Engineer: The target is an oligopeptide ABC transporter periplasmic protein from Lactobacillaceae, possibly just one domain: MKTQQKWLVVAAAALTFVLTACGTQSSKDSSSSSKQQVWHRMEADVLQTLDPSKASEGVSGQAIIDTMNGLYKYYGHDLQPAMATKIVKPTNNGLTYTFTLRNAKWSDGTPVTAQDFVFAWQRTVDPATKSTQANMYSGIKNADDIRAGKKPATDLGIKAINDKTLEVTLEHPIPYFNSLLNNVAFFPQPAKKVKAWGAKYGTKSQLYFVERRF

The starting design is a 94-residue minibinder: SYYMRLNMLRAFVIIVANKSEGIEDDEEIEERMLDVLKNDFGIDTSDPYAKRLVKRVMRFMEMLKNPEDLDFDELMQLREQIIDDFRKLLEANQ

Modelled complex:
């Protein structure tokens, strides 16, 4: 079960692995012990990407993609709207994205709203969540400071203008930003159920969209 | 900054992955990489660093597929070369 797409994802993680234990090993020392520590950290990150238990029960990762949507999705090589009603062009010199959301419902009958995106993105970027996907948020206002523990997750450049209007603010223009928004890392999450289920969320308990016709 | 370039590099490879479902041929993947550099990042792909970056990323992937033959020093050196090539491409296309 090896596809080039899978290995591109693994390579992305391995290429961007960052050594953060700078105090003792940022010096001129390249001892064998230092190399082993770096390898073990990289191996853990790569293995976490390939870990079957993160895909839990054989259906977890694919079931998320099959049962939910983010703002966009790819059809072949073409980016298409999903929860967003259209592919959005930024305003404010490339810094502001304003999305209008389609009507959709969670499997418990509650609407999927802009707040579900705000909650999800704030949760993912929060260092307490320990998400391996949080670095994809780099360039969204305050994302890097939040990941560094310098700002609360609620300072992330995302807000619900109303239930169907989502505004995202960047720190600088990102020409490829739209091309990232199909990724599971940017999917909405139902705040109340996520809090109630805790560790069970995404493994044993999940909400999904009732209507998937996009 | 160094961390911003790492995040852009990750975005580059992830976007290539998004556009590569069902593609197994290495040359086709390399063409996708060049297309993403040009169309998503605005990089002039006639630049020799663009083609070298693409070849090095493919080699990096191949090393990860074969962990029994993996030389960590070689892998980390290749990683640094990829980061540096990407930096040079970004600077030349500002």
């Amino acid at each position: 079960m090896k596809t080039q797409q899978k290995w591109l994802v693994v390579a992305a993680a391995a290429l961007t692995f960052v050594l953060t234990a700078c105090g003792t090993q940022s010096s001129k020392d390249s001892s064998s012990s230092s190399k082993q520590q770096v390898w073990h950290r990289m191996e853990a990150d790569v293995l976490q990407t390939l870990d079957p238990s993160k895909a839990s029960e054989g259906v977890s990762g694919q079931a998320i993609i099959d049962t939910m949507n983010g703002l966009y999705k790819y059809y072949g090589h073409d980016l298409q709207p999903a929860m967003a009603t259209k592919i959005v062009k930024p305003t404010n010199n490339g810094l502001t994205y304003t999305f209008t959301l389609r009507n959709a419902k969670w499997s418990d009958g509650t609407p999927v709203t802009a707040q579900d995106f705000v909650f999800a993105w704030q949760r993912t970027v929060d260092p307490a969540t320990k998400s391996t996907q949080a670095n994809m948020y780099s360039g969204i206002k305050n994302a890097d400071d939040i990941r560094a523990g310098k700002k609360p997750a609620t300072d992330l450049g995302i807000k619900a203008i109303n239930d169907k209007t989502l505004e995202v603010t960047l720190e600088h223009p990102i020409p490829y930003f739209n091309s990232l928004l199909n990724n599971v890392a940017f999917f909405p999450q139902p705040a109340k159920k996520v809090k109630a289920w805790g560790a069970k969320y995404g493994t044993k308990s999940q909400l999904y969209f009732v209507e998937r016709r996009f | 900054s160094y961390y911003m370039r790492l995040n852009m590099l990750r975005a580059f490879v992830i976007i290539v992955a998004n556009k590569s479902e069902g593609i197994e041929d290495d040359e086709e993947i390399e063409e996708r990489m060049l297309d993403v550099l040009k169309n998503d990042f605005g990089i002039d792909t006639s630049d020799p660093y663009a083609k070298r970056l693409v070849k090095r990323v493919m080699r990096f992937m191949e090393m990860l597929k074969n962990p029994e033959d993996l030389d960590f020093d070689e892998l980390m050196q290749l990683r640094e070369q990829i980061i540096d090539d990407f930096r040079k491409l970004l600077e030349a296309n500002q």

Where does it sit?

Analyst: Its four helices surround the target's greasy N-terminal helix, around W7, L8 and L15. They also reach target K35 to M42, Y74, H77, N135 and Y176 to N183. None of these binders has been made or assayed, so all structures and outcomes are predictions. Each variant is compared with the parent sequence, the best design so far.

Engineer: Take I15Y, A17W, M58N and L64F. Binder I15 packs against target Y176, S179 and L180, A17 meets Q5 and L8, M58 grazes Q4, and L64 covers W7, V10, A11 and A14. Does predicted binding go down?

Analyst: Yes, sharply, and no reliable pose emerges. Adding aromatic rings may overcrowd the helix contacts.

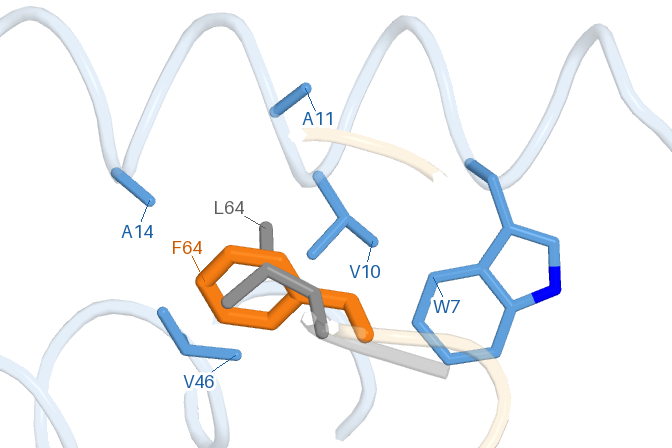
L64F laid onto the parent pose near target W7, V10 and A14, with the old side chain gray, the new orange and target residues blue. Here and below, any dashes link polar atoms that lie close in one sampled model; some don't hold up in repeat predictions, and the text doesn't count them.

Engineer: Next are I14K, I29M and K65E. I14 touches target V9 and A12, I29 touches Q4 and L8, and K65 hydrogen-bonds to Q4 beside W7. Is the modelled grip weaker or stronger?

Analyst: Weaker. The binder shifts, with K14 pairing with target E57, M29 meeting W7, and E65 pairing with K6. The new salt bridges apparently cannot repay the disrupted packing.

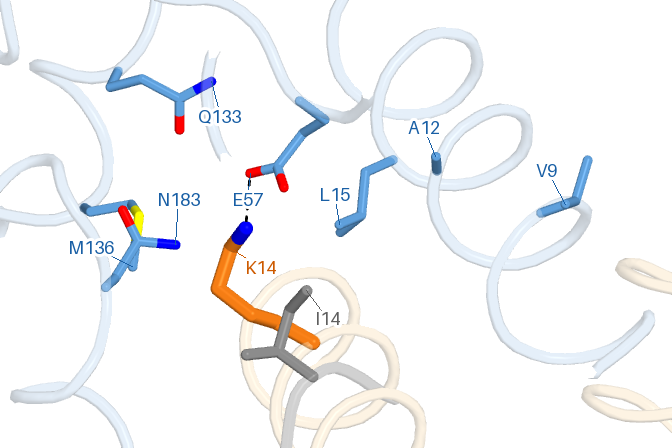
I14K with target V9, A12, L15 and E57.

Engineer: L9 brushes target L15, R10 hydrogen-bonds to T16, Q133 and N135, and L64 lies on the N-terminal helix. Do L9M, R10F and L64W affect predicted binding at all?

Analyst: They weaken it greatly, leaving the placement uncertain. Phenylalanine cannot make those hydrogen bonds, and tryptophan may be too large.

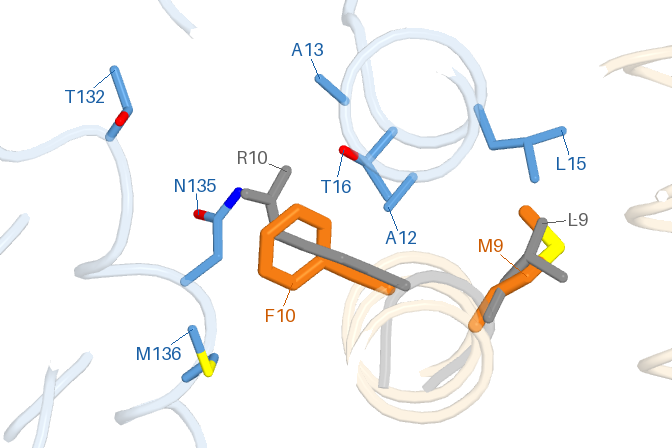
R10F and L9M near target L15, T16 and N135.

Engineer: V13 rests on target L8 and A12, A17 on Q5 and L8, and loop residue E21 on Q5. After V13I, A17L and E21D, does computed binding fall?

Analyst: No, it stays about level. I13 keeps the same partners, L17 reaches target V9, and D21 makes a backbone hydrogen bond with H77. Binder I14 loses V9 and A12, so gains and losses may cancel.

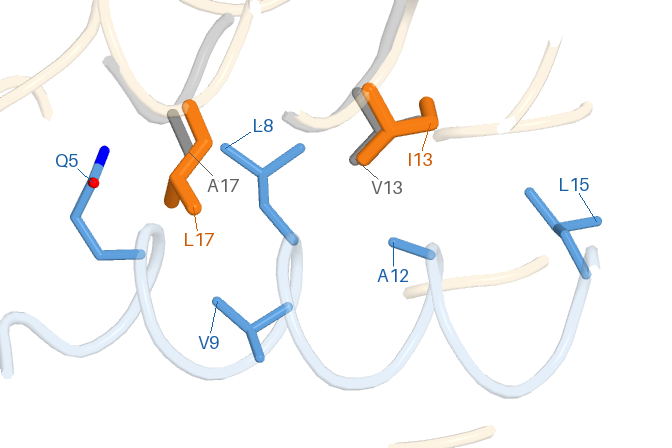
A17L and V13I beside target Q5, L8, V9 and A12.

Engineer: M4 contacts target H172, M8 contacts Y176, R10 bonds around N135, and K19 leans on Y74. Are M4R, M8H, R10Q and K19A expected to loosen or tighten the hold?

Analyst: Loosen it, with no dependable pose. Polar replacements for the methionines and a shortened residue 19 could cost packing against the target's rings.

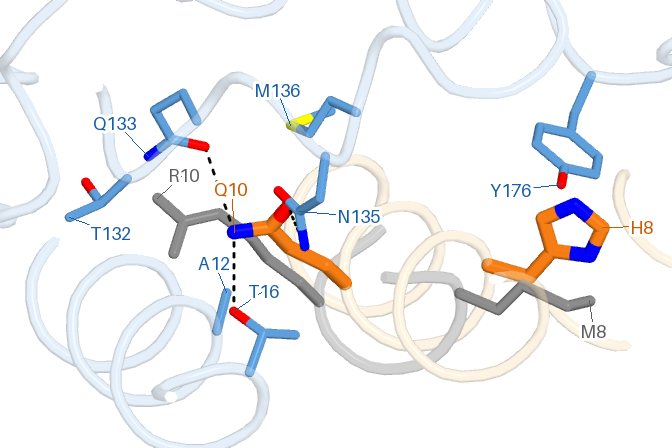
R10Q and M8H near target T16, N135 and Y176.

Engineer: Binder A11 sits against target Y176 and L180, while V13, I14 and V16 line the stretch from L8 to A12. Do A11F, V13F, I14T and V16E change predicted binding?

Analyst: Yes, it drops steeply, and the model cannot settle on a complex. Bulky rings and a charge probably suit this close, nonpolar surface poorly.

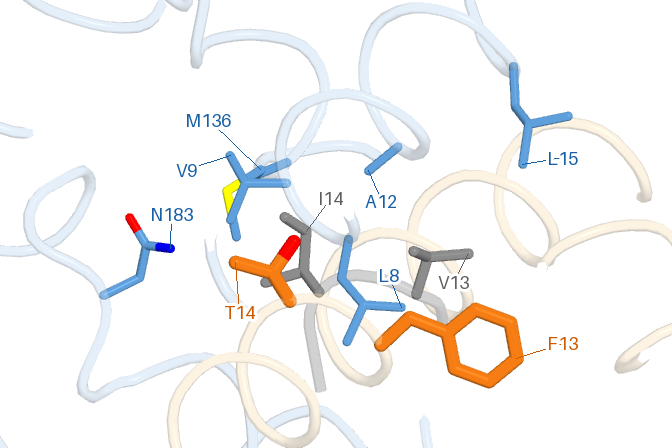
I14T and V13F laid onto the parent pose by target L8, V9 and A12.

Engineer: N18 touches target Y74 and bonds to N182, K65 bonds to Q4, and M76 meets M42. With N18Q, K65W and M76I, does modelled binding decline?

Analyst: Yes, heavily, and the docking is unresolved. Changing the reach or chemistry of those polar side chains may break their hydrogen bonds.

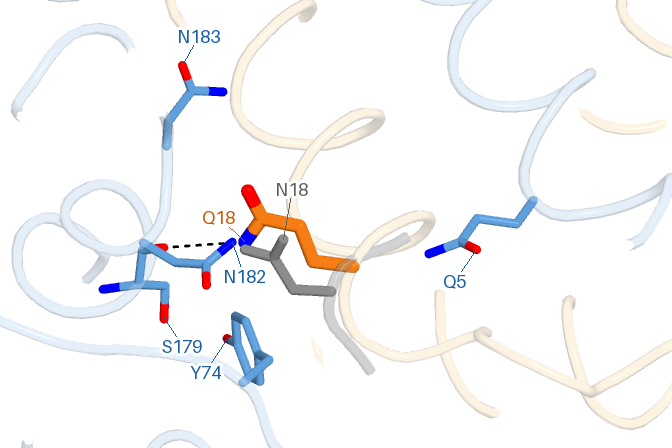
N18Q near target Y74, N182 and N183.

Engineer: V13 touches target L8 and A12, L64 spans W7 to A14, and I82 touches L15. Do V13M, L64M and I82W weaken or strengthen the predicted grip?

Analyst: Neither, it is essentially unchanged. M13 adds target A11 and L15, M64 retains only A11 and A14, and W82 stays on L15. Flexible methionine seems to adapt while keeping the surface greasy.

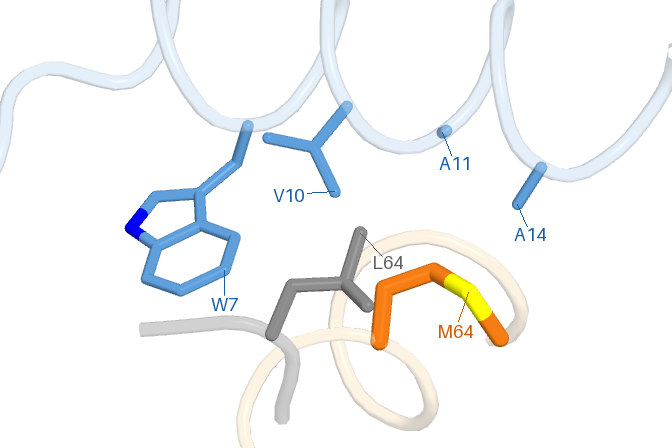
L64M against target W7, V10, A11 and A14.

Engineer: Now A11G, E24D, F41L and L64Y. Binder A11 and F41 contact target Y176, E24 has a backbone hydrogen bond with Q4, and L64 covers W7 to A14. Any effect on computed binding?

Analyst: A large loss, without a trustworthy pose. Glycine may destabilize the first helix, and every aromatic at 64 so far accompanies a loss, though never alone.

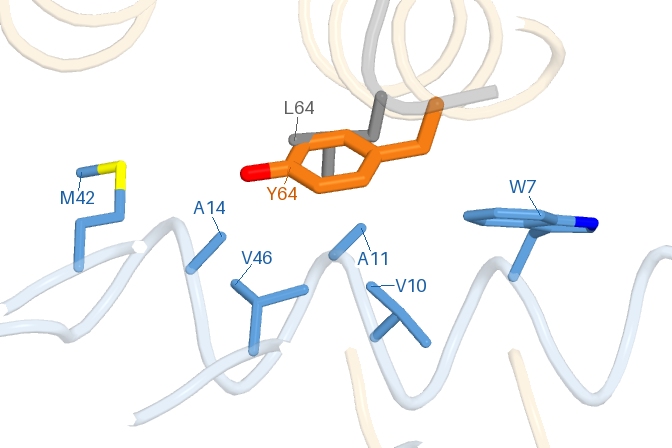
L64Y laid onto the parent pose near target W7, V10 and A14.

Engineer: R10 bonds to target T16, Q133 and N135, N18 bonds to N182, K19 touches Y74, and V57 has no steady partner. After R10Q, N18D, K19M and V57L, does predicted binding go down?

Analyst: No, it rises greatly, and this becomes the parent sequence. Q10 keeps the bond to target N135, D18 bonds to both N182 and N183, M19 packs against Y74 and H77, and L57 brushes L15. Aspartate accepts hydrogen bonds well from amides, and methionine suits ring faces, which may explain the gain. R10Q also appears in a losing variant, so its own contribution is unclear.

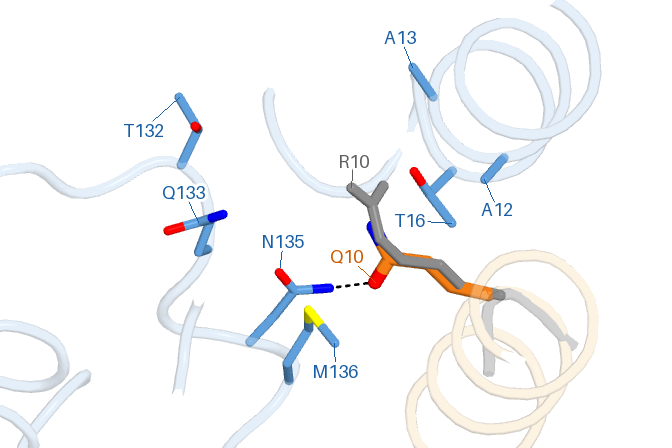
R10Q near target T16, Q133 and N135.

Engineer: D40 bonds to target S179, M61 and L64 pack around W7, and F72 contacts V38, W39 and M42. Do D40A, M61E, L64Q and F72W loosen or tighten the modelled hold?

Analyst: They loosen it severely. The binder moves: A40 and E61 only graze the target, Q64 has no steady partner, and W72 lands on target Q25. Making the third helix's greasy face polar is a likely cause.

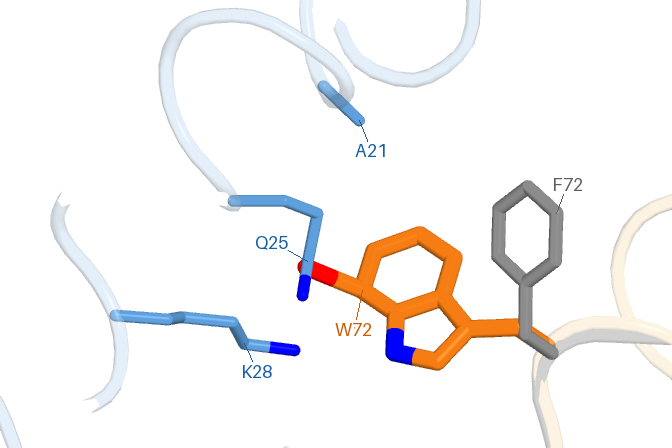
F72W near target A21, Q25 and K28, with the old binder laid onto the new pose.

Engineer: E24 meets target T3 and Q4, D40 bonds to S179, F60 covers A11, A14 and L15, and R79 bonds to the backbone of A14 and L15. Do E24K, D40H, F60M and R79E matter for predicted binding?

Analyst: Yes, it is much weaker. K24 and H40 retain bonds to target Q4 and S179, but M60 touches only A11. E79 still packs but loses the backbone bonds, probably because glutamate cannot donate to carbonyls as arginine does.

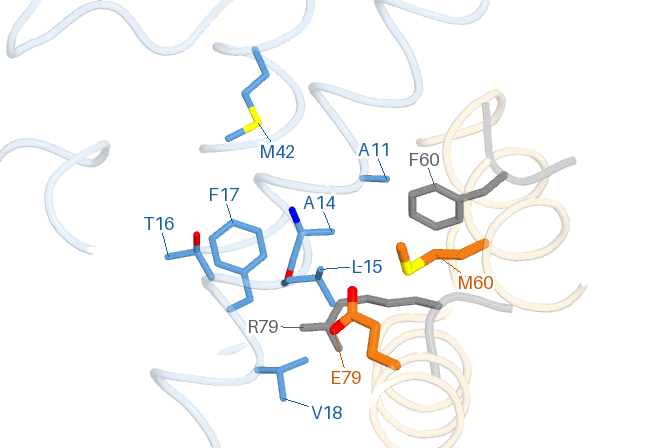
R79E and F60M beside target A11, A14 and L15.

Engineer: M8 touches target Y176, V16 touches L8, R32 bonds to H77, and R79 holds the backbone around L15. With M8L, V16I, R32S and R79Y, does expected binding fall?

Analyst: Yes, a long way, with no convincing pose. Removing the arginines' hydrogen-bonding groups may outweigh the milder nonpolar swaps.

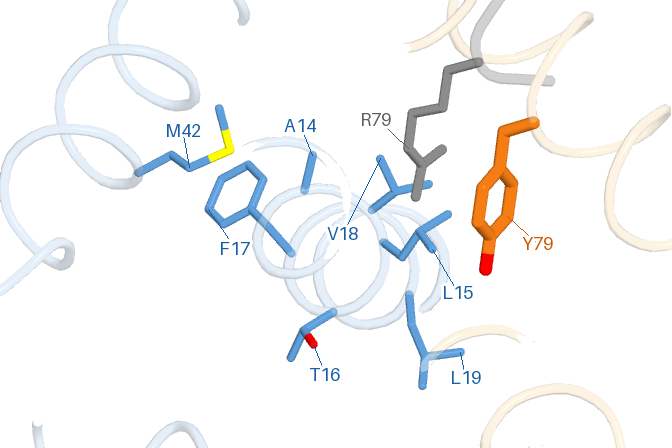
R79Y near target A14, L15 and F17.

Engineer: Y3 touches target L19, binder A11 touches Y176, V13 touches L8 and A12, and D18 bonds to N182 and N183. Do Y3H, A11P, V13L and D18N weaken or strengthen the computed grip?

Analyst: They weaken it drastically, and the placement is unreliable. Proline probably disrupts the middle of the first helix, and reverting to N18 may cost a hydrogen bond.

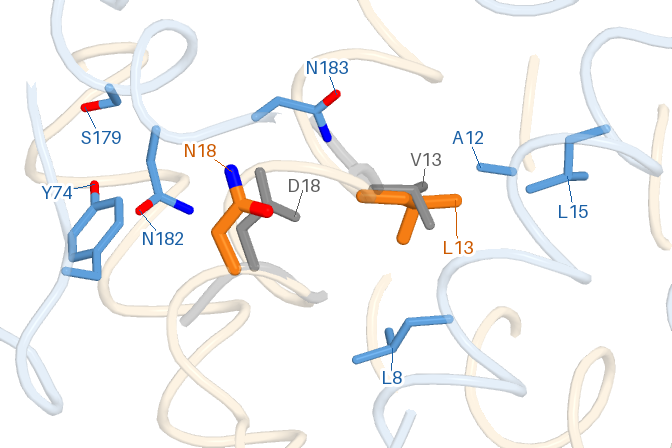
D18N and V13L near target L8, A12, N182 and N183.

Engineer: Y3 rests on target L19, E24 meets T3 and Q4, and D35 has no steady partner. Do Y3P, E24D and D35I do anything to predicted binding?

Analyst: Yes, they strengthen it, giving a new parent sequence. I35 now packs against target H77, D24 keeps a backbone hydrogen bond with Q4, and P3 makes no lasting contact. The added packing may help, and proline is usually tolerated at a helix's start, but no mutation is isolated.

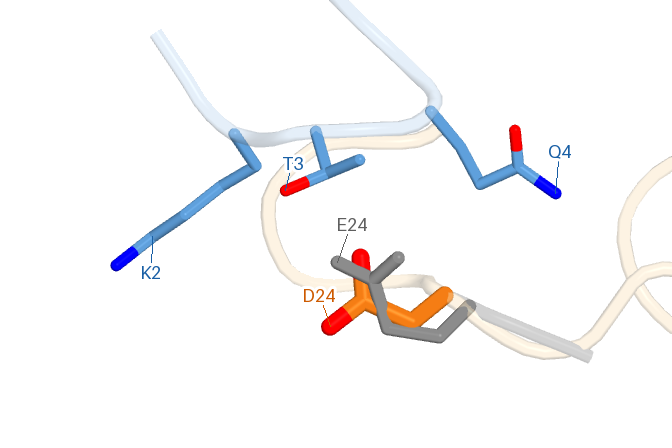
E24D beside target K2, T3 and Q4.

Engineer: L6 grazes target L15 and T16, A17 meets Q5 and L8, D25 grazes Q4, and I29 touches Q4 and L8. After L6A, A17N, D25G and I29L, does modelled binding drop?

Analyst: Yes, markedly. N17 and L29 keep their partners, and A6 and G25 still skim the target. Farther away, binder F72 and M76 lose target M42. The local contacts don't explain so large a loss.

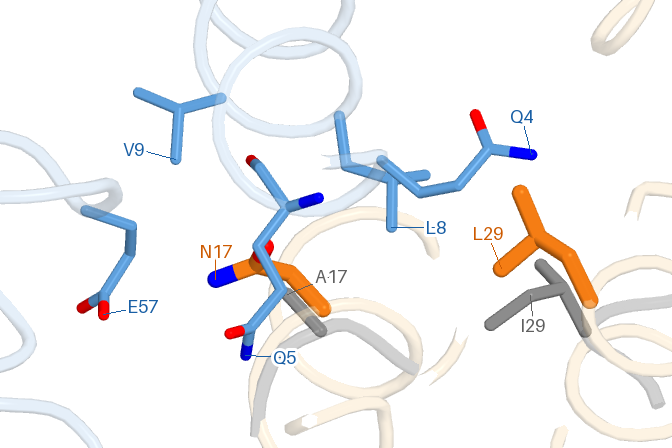
A17N and I29L near target Q4, Q5 and L8.

Engineer: M8 and I15 pack against target Y176, D18 bonds to N182 and N183, and M19 touches Y74 and H77. Do M8L, I15L, D18N and M19K loosen or tighten the predicted hold?

Analyst: They loosen it greatly, and no credible pose remains. Two of them undo earlier changes, which fits D18 and M19 being useful, though the leucines could also fit badly.

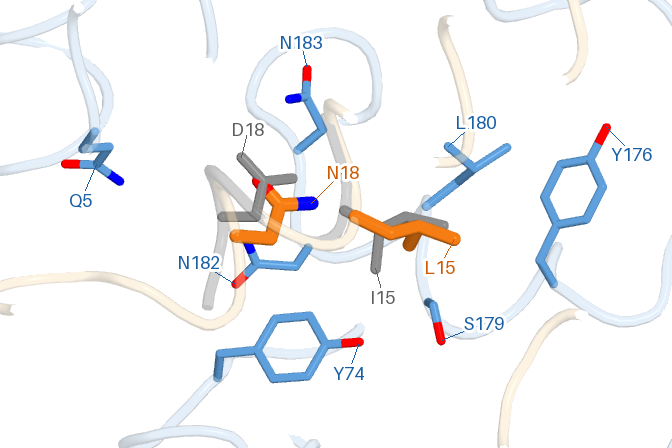
D18N and I15L laid onto the parent pose by target Y176, N182 and N183.

Engineer: V13 contacts target L8 and A12, I15 contacts Y176, S179 and L180, D24 bonds to Q4, and R32 grazes G76 and H77. Do V13Y, I15Q, D24H and R32H alter computed binding?

Analyst: Yes, it falls steeply, and the complex is uncertain. Tyrosine may crowd the target helix, while glutamine puts an amide on a largely nonpolar patch.

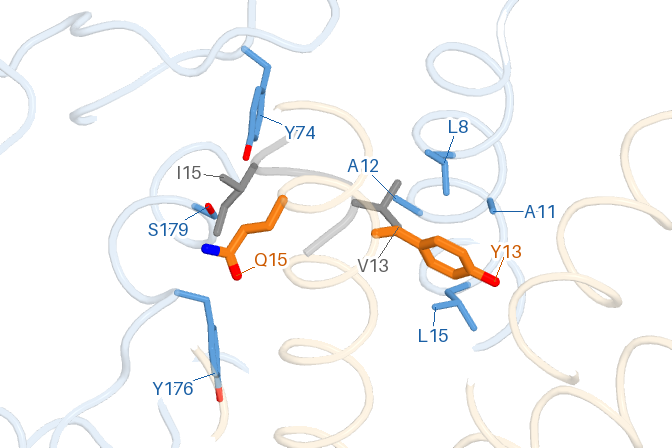
V13Y and I15Q near target L8, A12 and Y176.

Engineer: Which design comes out best?

Analyst: The one carrying Y3P, R10Q, N18D, K19M, E24D, D35I and V57L, predicted to bind far better than the start, with a confidently modelled interface: SYPMRLNMLQAFVIIVADMSEGIDDDEEIEERMLIVLKNDFGIDTSDPYAKRLVKRLMRFMEMLKNPEDLDFDELMQLREQIIDDFRKLLEANQ

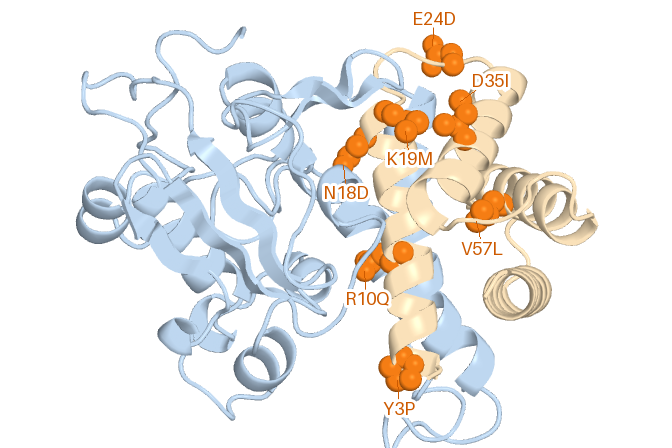
The whole final complex, with the target pale blue, the binder pale orange and side chains that differ from the start as orange spheres.

Engineer: What does this target want from a binder?

Analyst: The predictions favor a nonpolar sheath around its N-terminal helix, from binder V13, I14, V16, F60, M61 and L64. They favor a small residue at binder 11, with M8, I15 and F41, against target Y176. Binder M19 and I35 add greasy packing around target Y74 and H77, and F72 and M76 cover M42.

The favored polar anchors are binder Q10 to target N135, D18 to N182 and N183, D40 to S179, K65 to Q4, and R79 to the backbone around L15.

The predictions disfavor aromatics at binder 13 or 64, although methionine is tolerated at both. They also disfavor charges within the sheath, replacing A11 or I15, and giving up D18 or R79. Since mutations always come in groups, these preferences are inferences.